# Shaping a nanobody to a lipid transfer protein

A surface that mixes greasy side chains with polar and charged groups poses a chemical problem: a binder must cover the greasy parts without leaving the others buried and unpaired. Here the target is the phosphatidylglycerol/phosphatidylinositol transfer protein of Thamnocephalis sphaerospora, and the binder is a nanobody. All structures and binding effects are computed estimates, not measurements.

Target sequence: MLARTSVVFLAGLALAASQVTAQSSAGDLEFTGCNPGAQYPLSVHSIRVSPSPPKFGAPVKVTAVGDLSSTVSQGARAIITAKLGPFTQSREFNICSGSANSKLACPIAPGSNKRISITADLPDIPLRDENVELNVQLVNSDETTLVCLNTNVVIA

Starting nanobody: QVQLQESGGGLVQPGGSLRLSCAASGRVFSDDPMSWFRQAPGKEREFVAVAKGGDGDTFYADSVQGRFTVSRDDAKNTVYLQMNSLKPEDTAVYYCAILQDDGTFLDEFYWGQGTQVTVSA

In silico complex, binder last:
């Protein structure tokens, strides 16, 4: 239980989007860089979630598309800070687990239009229509920042 | 095993007061937010108040601000909710909840069984 719970929840919110057949308008997330004007090795073009909005207790698929200008090395980590109302938590996850459905197979070579799709199960929490403020920082194995993003996701 | 036990609920007239307690066991929660939620019949569970761990601040839902006070006694691993100026709208089952910082996220929200508060003339 402990090994997967936080990664599953936040990985579903941090990266990737997908289409839902009933509504070909899978939700695009609005996001901003943490430092205006900064350039990162990972330049994210879009993040989409399906369903939109995500629902507690149900799966969510997150798809991100972006350009990568340097290699993502084995040992790269995600540092995800989530704020849900008065509650704030921050967690660190190794992103290079090599899973077909939830993790990156590292090393990842530079390239354009890299597409990453992750499916996560959101926990069944008895709250609804909650805005979650997310800060997502990807850090390479050499401690360099690959990308830093801020976004908000409403979870139903 | 983590266990949360609420007490102090009951029947009270409008304008009255109650004090709820929630004793936690199974581990020390001095660094974890300890909070209160409530659920009225036919309504969804809603946030009431939180006492953040350590020297952290308290936070209240707008509907109870100024009437309710959350506090904690870390030596007893216990959170309290002092409810003053009670209204019929405060009628609900009140739940203690602890967000545990143990390397998991949101799935470690531990809940008590709840205590009934009824405010009626």
């Amino acid at each position: 239980m402990l090994a997967r719970t936080s990664v599953v929840f936040l990985a579903g919110l941090a990266l990737a989007a997908s289409q839902v057949t009933a509504q070909s308008s899978a939700g695009d997330l609005e996001f901003t860089g943490c430092n205006p004007g900064a350039q990162y090795p990972l330049s994210v073009h879009s993040i989409r979630v399906s369903p939109s909005p995500p629902k507690f207790g149900a799966p969510v698929k997150v798809t991100a598309v972006g350009d990568l200008s340097s290699t993502v090395s084995q040992g790269a980590r995600a540092i995800i800070t989530a704020k849900l109302g008065p509650f704030t938590q921050s967690r660190e996850f190794n992103i290079c687990s090599g899973s077909a459905n939830s993790k990156l197979a590292c090393p990842i070579a530079p390239g354009s239009n890299k597409r990453i799709s992750i499916t996560a199960d959101l926990p069944d929490i008895p709250l609804r229509d909650e805005n979650v403020e997310l800060n997502v920082q990807l850090v390479n194995s050499d401690e360099t920042t690959l990308v830093c993003l801020n976004t908000n996701v409403v979870i139903a | 095993q983590v266990q949360l036990q609420e007490s102090g609920g009951g029947l009270v007239q409008p304008g009255g007061s109650l004090r709820l307690s929630c004793a936690a066991s199974g581990r020390v929660f001095s660094d974890d937010p300890m909070s209160w939620f409530r659920q009225a019949p036919g309504k969804e569970r809603e946030f009431v108040a939180v006492a953040k761990g350590g020297d952290g601040d308290t936070f209240y839902a707008d509907s109870v601000q100024g009437r309710f006070t959350v506090s904690r006694d870390d030596a007893k691993n216990t959170v309290y909710l002092q409810m003053n100026s009670l209204k019929p709208e405060d009628t609900a089952v009140y739940y203690c909840a602890i967000l545990q910082d143990d390397g998991t996220f949101l799935d470690e929200f531990y809940w008590g069984q709840g205590t009934q508060v009824t405010v009626s003339a």

Residues are numbered sequentially along each chain, not by an antibody scheme. Every mutation is in the binder, and each design is compared with the parent sequence, meaning the best one so far. The starting nanobody has no reliably modelled position on the target.

## Across the three CDR loops

With tyrosine in place of Leu106 in CDR3, is predicted binding stronger or weaker? Weaker. A branched hydrocarbon gives way to an aromatic ring with a hydroxyl, but neither version docks convincingly, so no contact explains the loss.

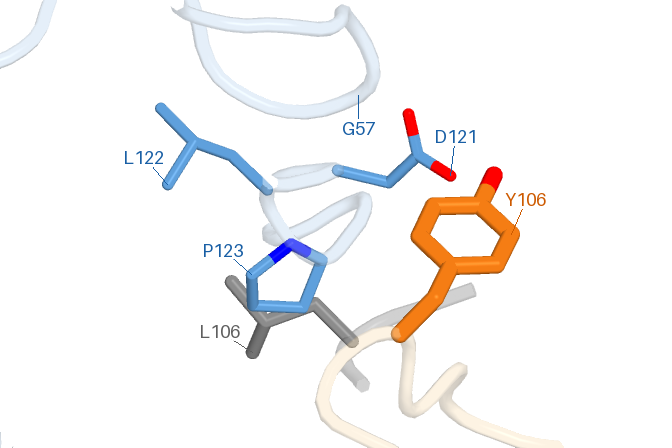
Tyrosine in place of Leu106 near target Gly57, Asp121, Leu122 and Pro123, with the old side chain gray, the new one orange and target residues blue. Only one of the repeated predictions is pictured each time, with dashes for its possible hydrogen bonds; the text follows the consensus of the predictions, so the two can differ.

Does a design with isoleucine in place of Lys52 in CDR2, and leucine in place of both Thr104 and Phe105 in CDR3, at least match the parent sequence? No, it is predicted to fall short. It trades a charge, a hydroxyl and a ring for aliphatic groups. Its placement remains uncertain, and no single mutation can be blamed.

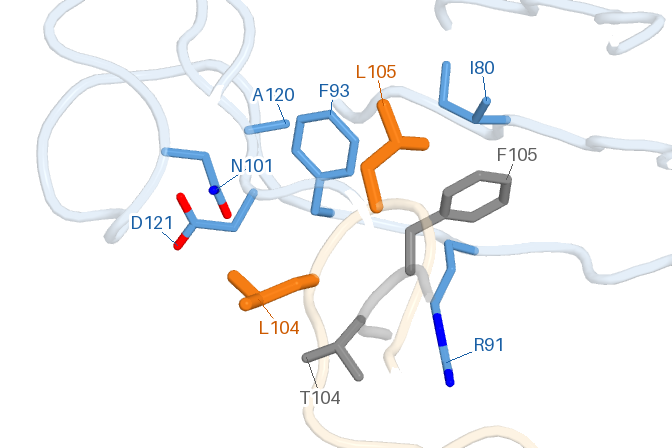
Leucine in place of Thr104 and Phe105, with target Ile80, Arg91 and Phe93.

A quick check on tyrosine in place of Gln100 in CDR3: gain, loss or wash? A predicted loss. The ring offers more packing surface than the amide, yet no dependable interface emerges to show why it fares worse.

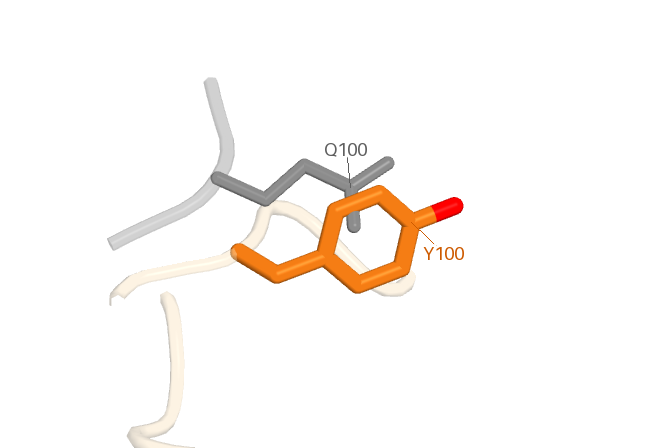
Tyrosine in place of Gln100, with no target residue close enough to draw.

Does the nanobody hold on more tightly with aspartate in place of Pro33 in CDR1, plus phenylalanine in place of Leu106 and aspartate in place of Phe109 in CDR3? Seemingly not; its modelled grip loosens. The design adds negative charge and relocates an aromatic ring. With the docking unresolved, these effects cannot be separated.

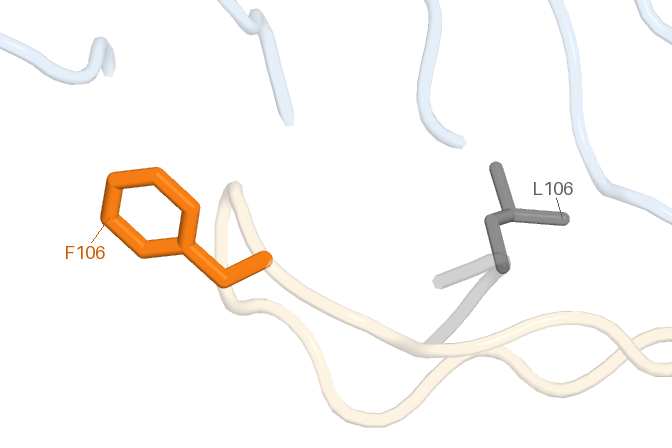
Phenylalanine in place of Leu106, with no target residue within drawing range.

Gain, loss or no change from leucine in place of Phe105 alone? A computed loss. The side chain stays hydrophobic but loses its flat ring. Neither binder settles on the target, leaving the cause open.

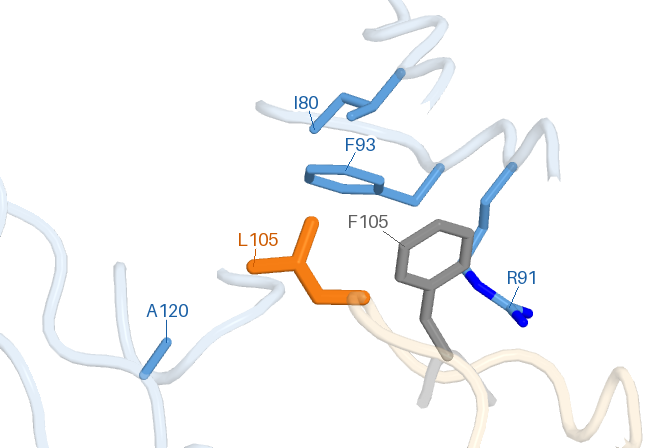
Leucine in place of Phe105, with target Ile80, Arg91, Phe93 and Ala120.

Is the effect of methionine in place of Ser35 in CDR1 positive, negative or null? Negative for predicted affinity. A long, flexible side chain needs more room than serine, but the placement is too doubtful to establish crowding.

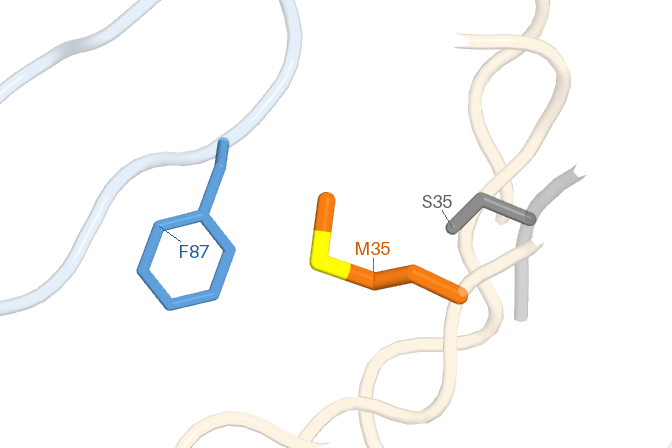
Methionine in place of Ser35, with target Phe87.

Does serine in place of Asp102 in CDR3 make binding stronger or weaker? Neither; the prediction is about equal. Removing this charge leaves the docking unsettled, and the starting nanobody remains the parent sequence.

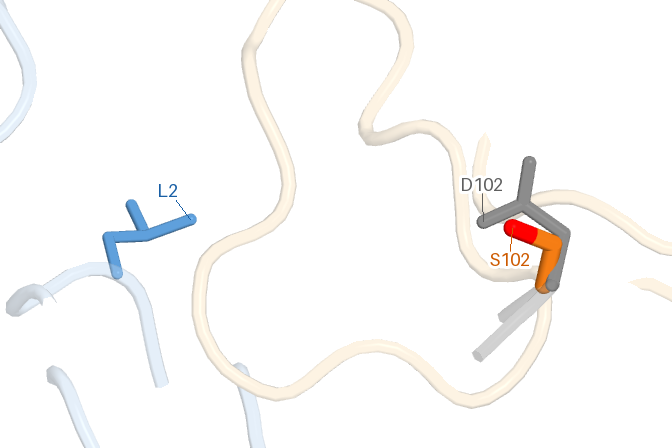
Serine in place of Asp102, with target Leu2.

## The CDR3 base and CDR2

Is a design with tryptophan in place of Phe109 at least as good as the parent sequence? Yes, it is predicted to surpass it. A credible binding arrangement now appears, with Trp109 resting against target Phe87 and Ile125. The broader indole ring plausibly covers these hydrophobic side chains better than phenylalanine can. This design becomes the parent sequence.

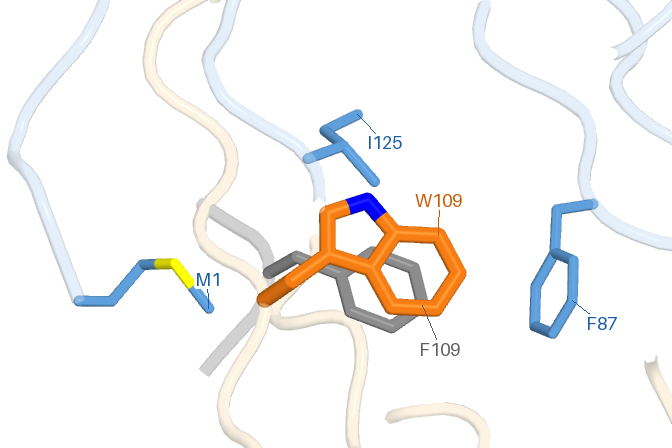
Tryptophan in place of Phe109, with target Met1, Phe87 and Ile125.

Is isoleucine in place of Val50 in CDR2 a gain, a loss or a wash? A large predicted loss. Val50 nestles against target Pro86 and Phe87, whereas the isoleucine design loses its defined position altogether. Since isoleucine is only one carbon larger, the fit here may leave very little spare room.

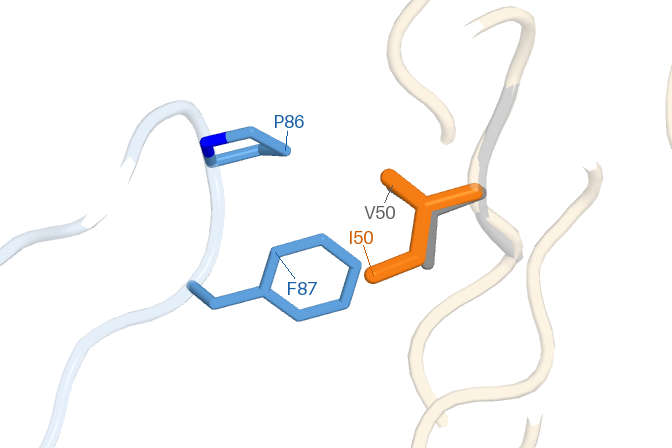
Isoleucine in place of Val50, laid onto the earlier pose, with target Pro86 and Phe87.

## The middle of CDR3

Does leucine in place of Gly103 tighten the hold? Seemingly not; the predicted grip slackens. Gly103 only grazes target Arg91, and with leucine the docking becomes uncertain. Glycine may allow a backbone bend or a close approach that a bulky side chain hinders.

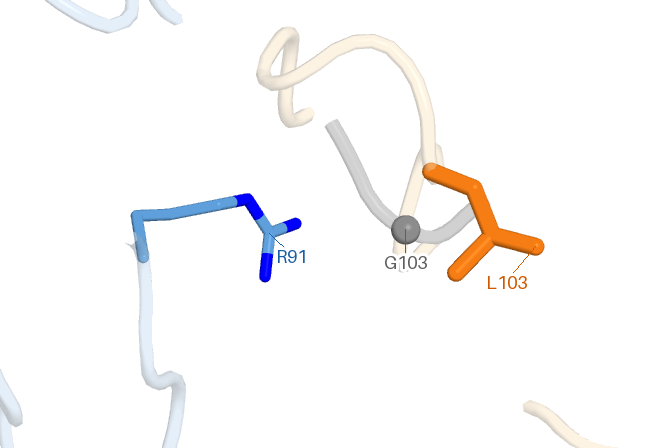
Leucine in place of Gly103, with target Arg91.

Do asparagine in place of Asp101, aspartate in place of Phe105 and serine in place of Asp107 bring gain, loss or no change? A modelled loss. In the parent sequence, Asp101 has no steady partner, while Phe105 lies against target Ser6, Val7, Arg91 and Phe93. Both Phe105 and Asp107 also make hydrogen bonds involving backbone with target Ser6. The new design has no trustworthy placement. Putting a charge where a ring was packed could be costly, but the mutations are not tested separately.

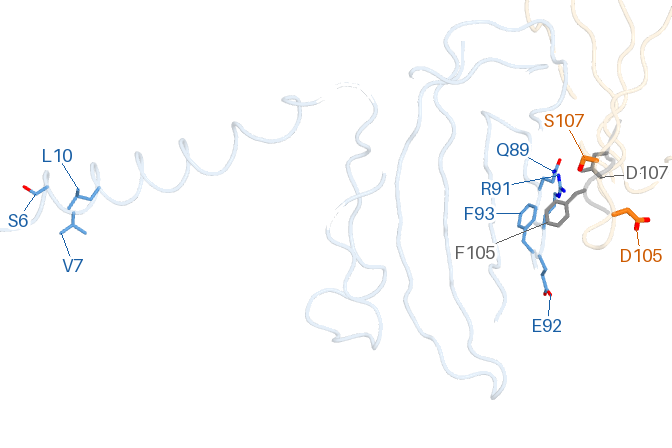
Aspartate in place of Phe105 and serine in place of Asp107, with target Ser6, Val7, Arg91 and Phe93.

Is the effect of phenylalanine in place of Leu106, on its own, positive, negative or null? Strongly positive for predicted affinity. Leu106 merely brushes target Ser6. Phe106 instead sits against target Ala82, Lys83, Leu84, Phe87 and Gln89, and makes a backbone hydrogen bond to Gln89. Its neighbour Phe105 also picks up target Ile80 and Ser90. The ring seems to seat CDR3 along the target's strands, and this design becomes the parent sequence.

The earlier losses with tyrosine or phenylalanine here both lacked Trp109, and the phenylalanine came with other mutations. The benefit may therefore depend on the surrounding sequence.

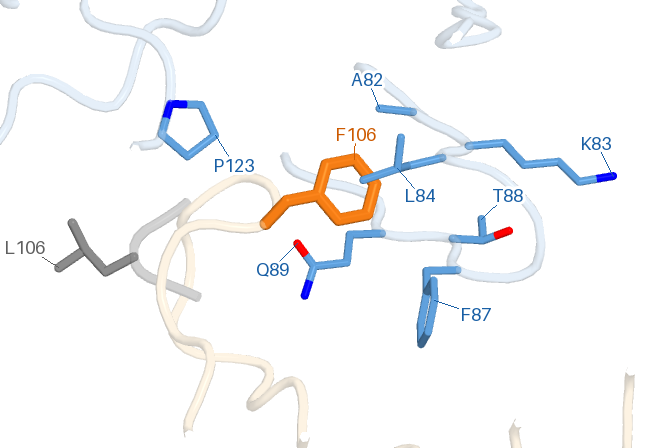
Phenylalanine in place of Leu106, with target Ala82, Lys83, Leu84, Phe87 and Gln89.

With tryptophan in place of Phe105, is binding stronger or weaker? Much weaker in the prediction. Tryptophan keeps phenylalanine's contacts with target Ile80, Ala82 and Gln89 but loses Ser90 and Arg91. The salt bridge from binder Asp101 and the backbone hydrogen bond from Thr104, both to target Arg91, also vanish, and Phe106 leaves target Lys83. The larger ring probably displaces the loop.

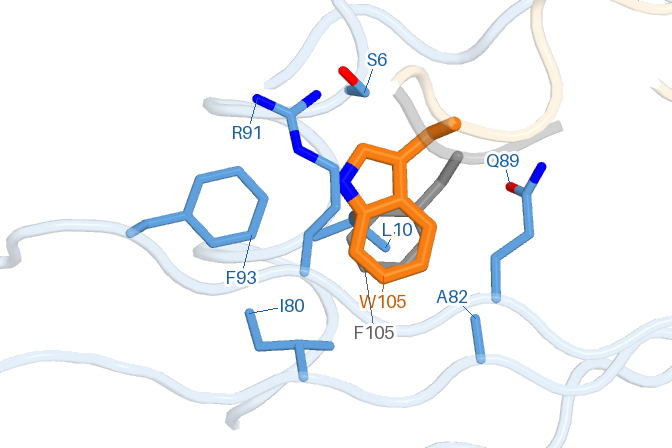
Tryptophan in place of Phe105, with target Ile80, Ala82, Gln89 and Arg91.

## CDR1 and CDR3

Can aspartate in place of Pro33, lysine in place of Gln100 and isoleucine in place of Phe105 together match the parent sequence? Yes, and they are predicted to beat it. Asp33 touches target Phe87, as proline did. Lys100 makes a backbone hydrogen bond to target Gln89, which glutamine only skimmed. Ile105 retains just Arg91 among phenylalanine's target partners, while Phe106 gains target Thr88.

Binder Asp101 loses its salt bridge to target Arg91, and Asp107 loses contact with target Pro123. A better seating of the loop near Gln89 may outweigh these losses, but no single mutation can take the credit. All three are carried forward.

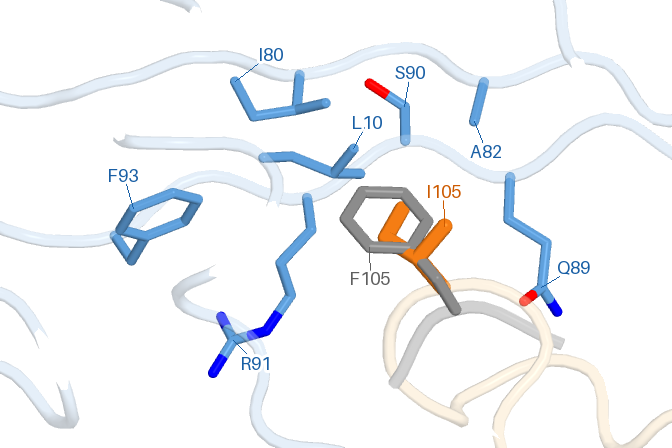
Isoleucine in place of Phe105, with target Ile80, Ala82, Gln89, Ser90 and Arg91.

Gain, loss or wash from proline in place of Thr104? A predicted wash. Threonine leans on target Arg91, whereas proline only lightly touches Arg91 and Gln89. Meanwhile, binder Asp101 regains its salt bridge to target Arg91, Ile105 reaches target Ala82, and Asp107 returns to target Pro123. These changes may offset one another, and Thr104 stays.

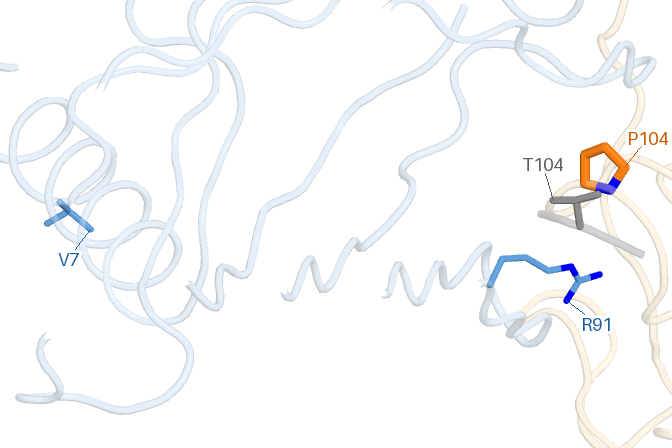
Proline in place of Thr104, with target Val7 and Arg91.

## What the target wants

The best design carries Asp33, Lys100, Ile105, Phe106 and Trp109. It is predicted to bind far better than the starting nanobody, through a confidently modelled interface.

Final nanobody: QVQLQESGGGLVQPGGSLRLSCAASGRVFSDDDMSWFRQAPGKEREFVAVAKGGDGDTFYADSVQGRFTVSRDDAKNTVYLQMNSLKPEDTAVYYCAILKDDGTIFDEWYWGQGTQVTVSA

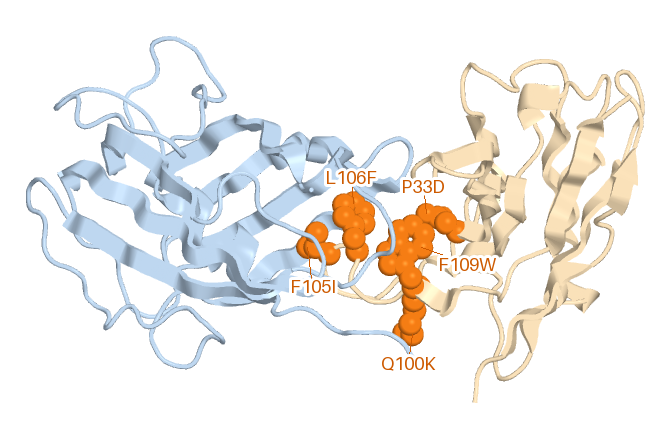
The whole final complex, with the target pale blue, the binder pale orange and side chains that differ from the start as orange spheres.

The predictions favor enclosing target Phe87 and neighbouring Pro86 in a mostly hydrophobic surface. The clearest support is for binder Trp109, which bridges target Phe87 and Ile125, and Phe106, which extends the cover toward target Ala82 and Leu84. Compact Val50 fits beside them, supported by binder Phe37, Phe47, Phe59 and Leu99.

Polar contacts complete the modelled interface. Binder Lys100 and Phe106 make backbone hydrogen bonds to target Gln89, and Lys52 bonds to the backbone of target Pro86. In the framework, Glu44 pairs with target Arg128, while Arg45 and Trp111 rest on target Pro126. These framework contacts are untested by mutation.

Position 105 accommodates phenylalanine, or isoleucine alongside Asp33 and Lys100. Position 104 tolerates threonine or proline, and the salt bridge to target Arg91 appears dispensable. The predictions discourage indiscriminate bulk, especially isoleucine at 50 and tryptophan at 105, and also leucine at 103.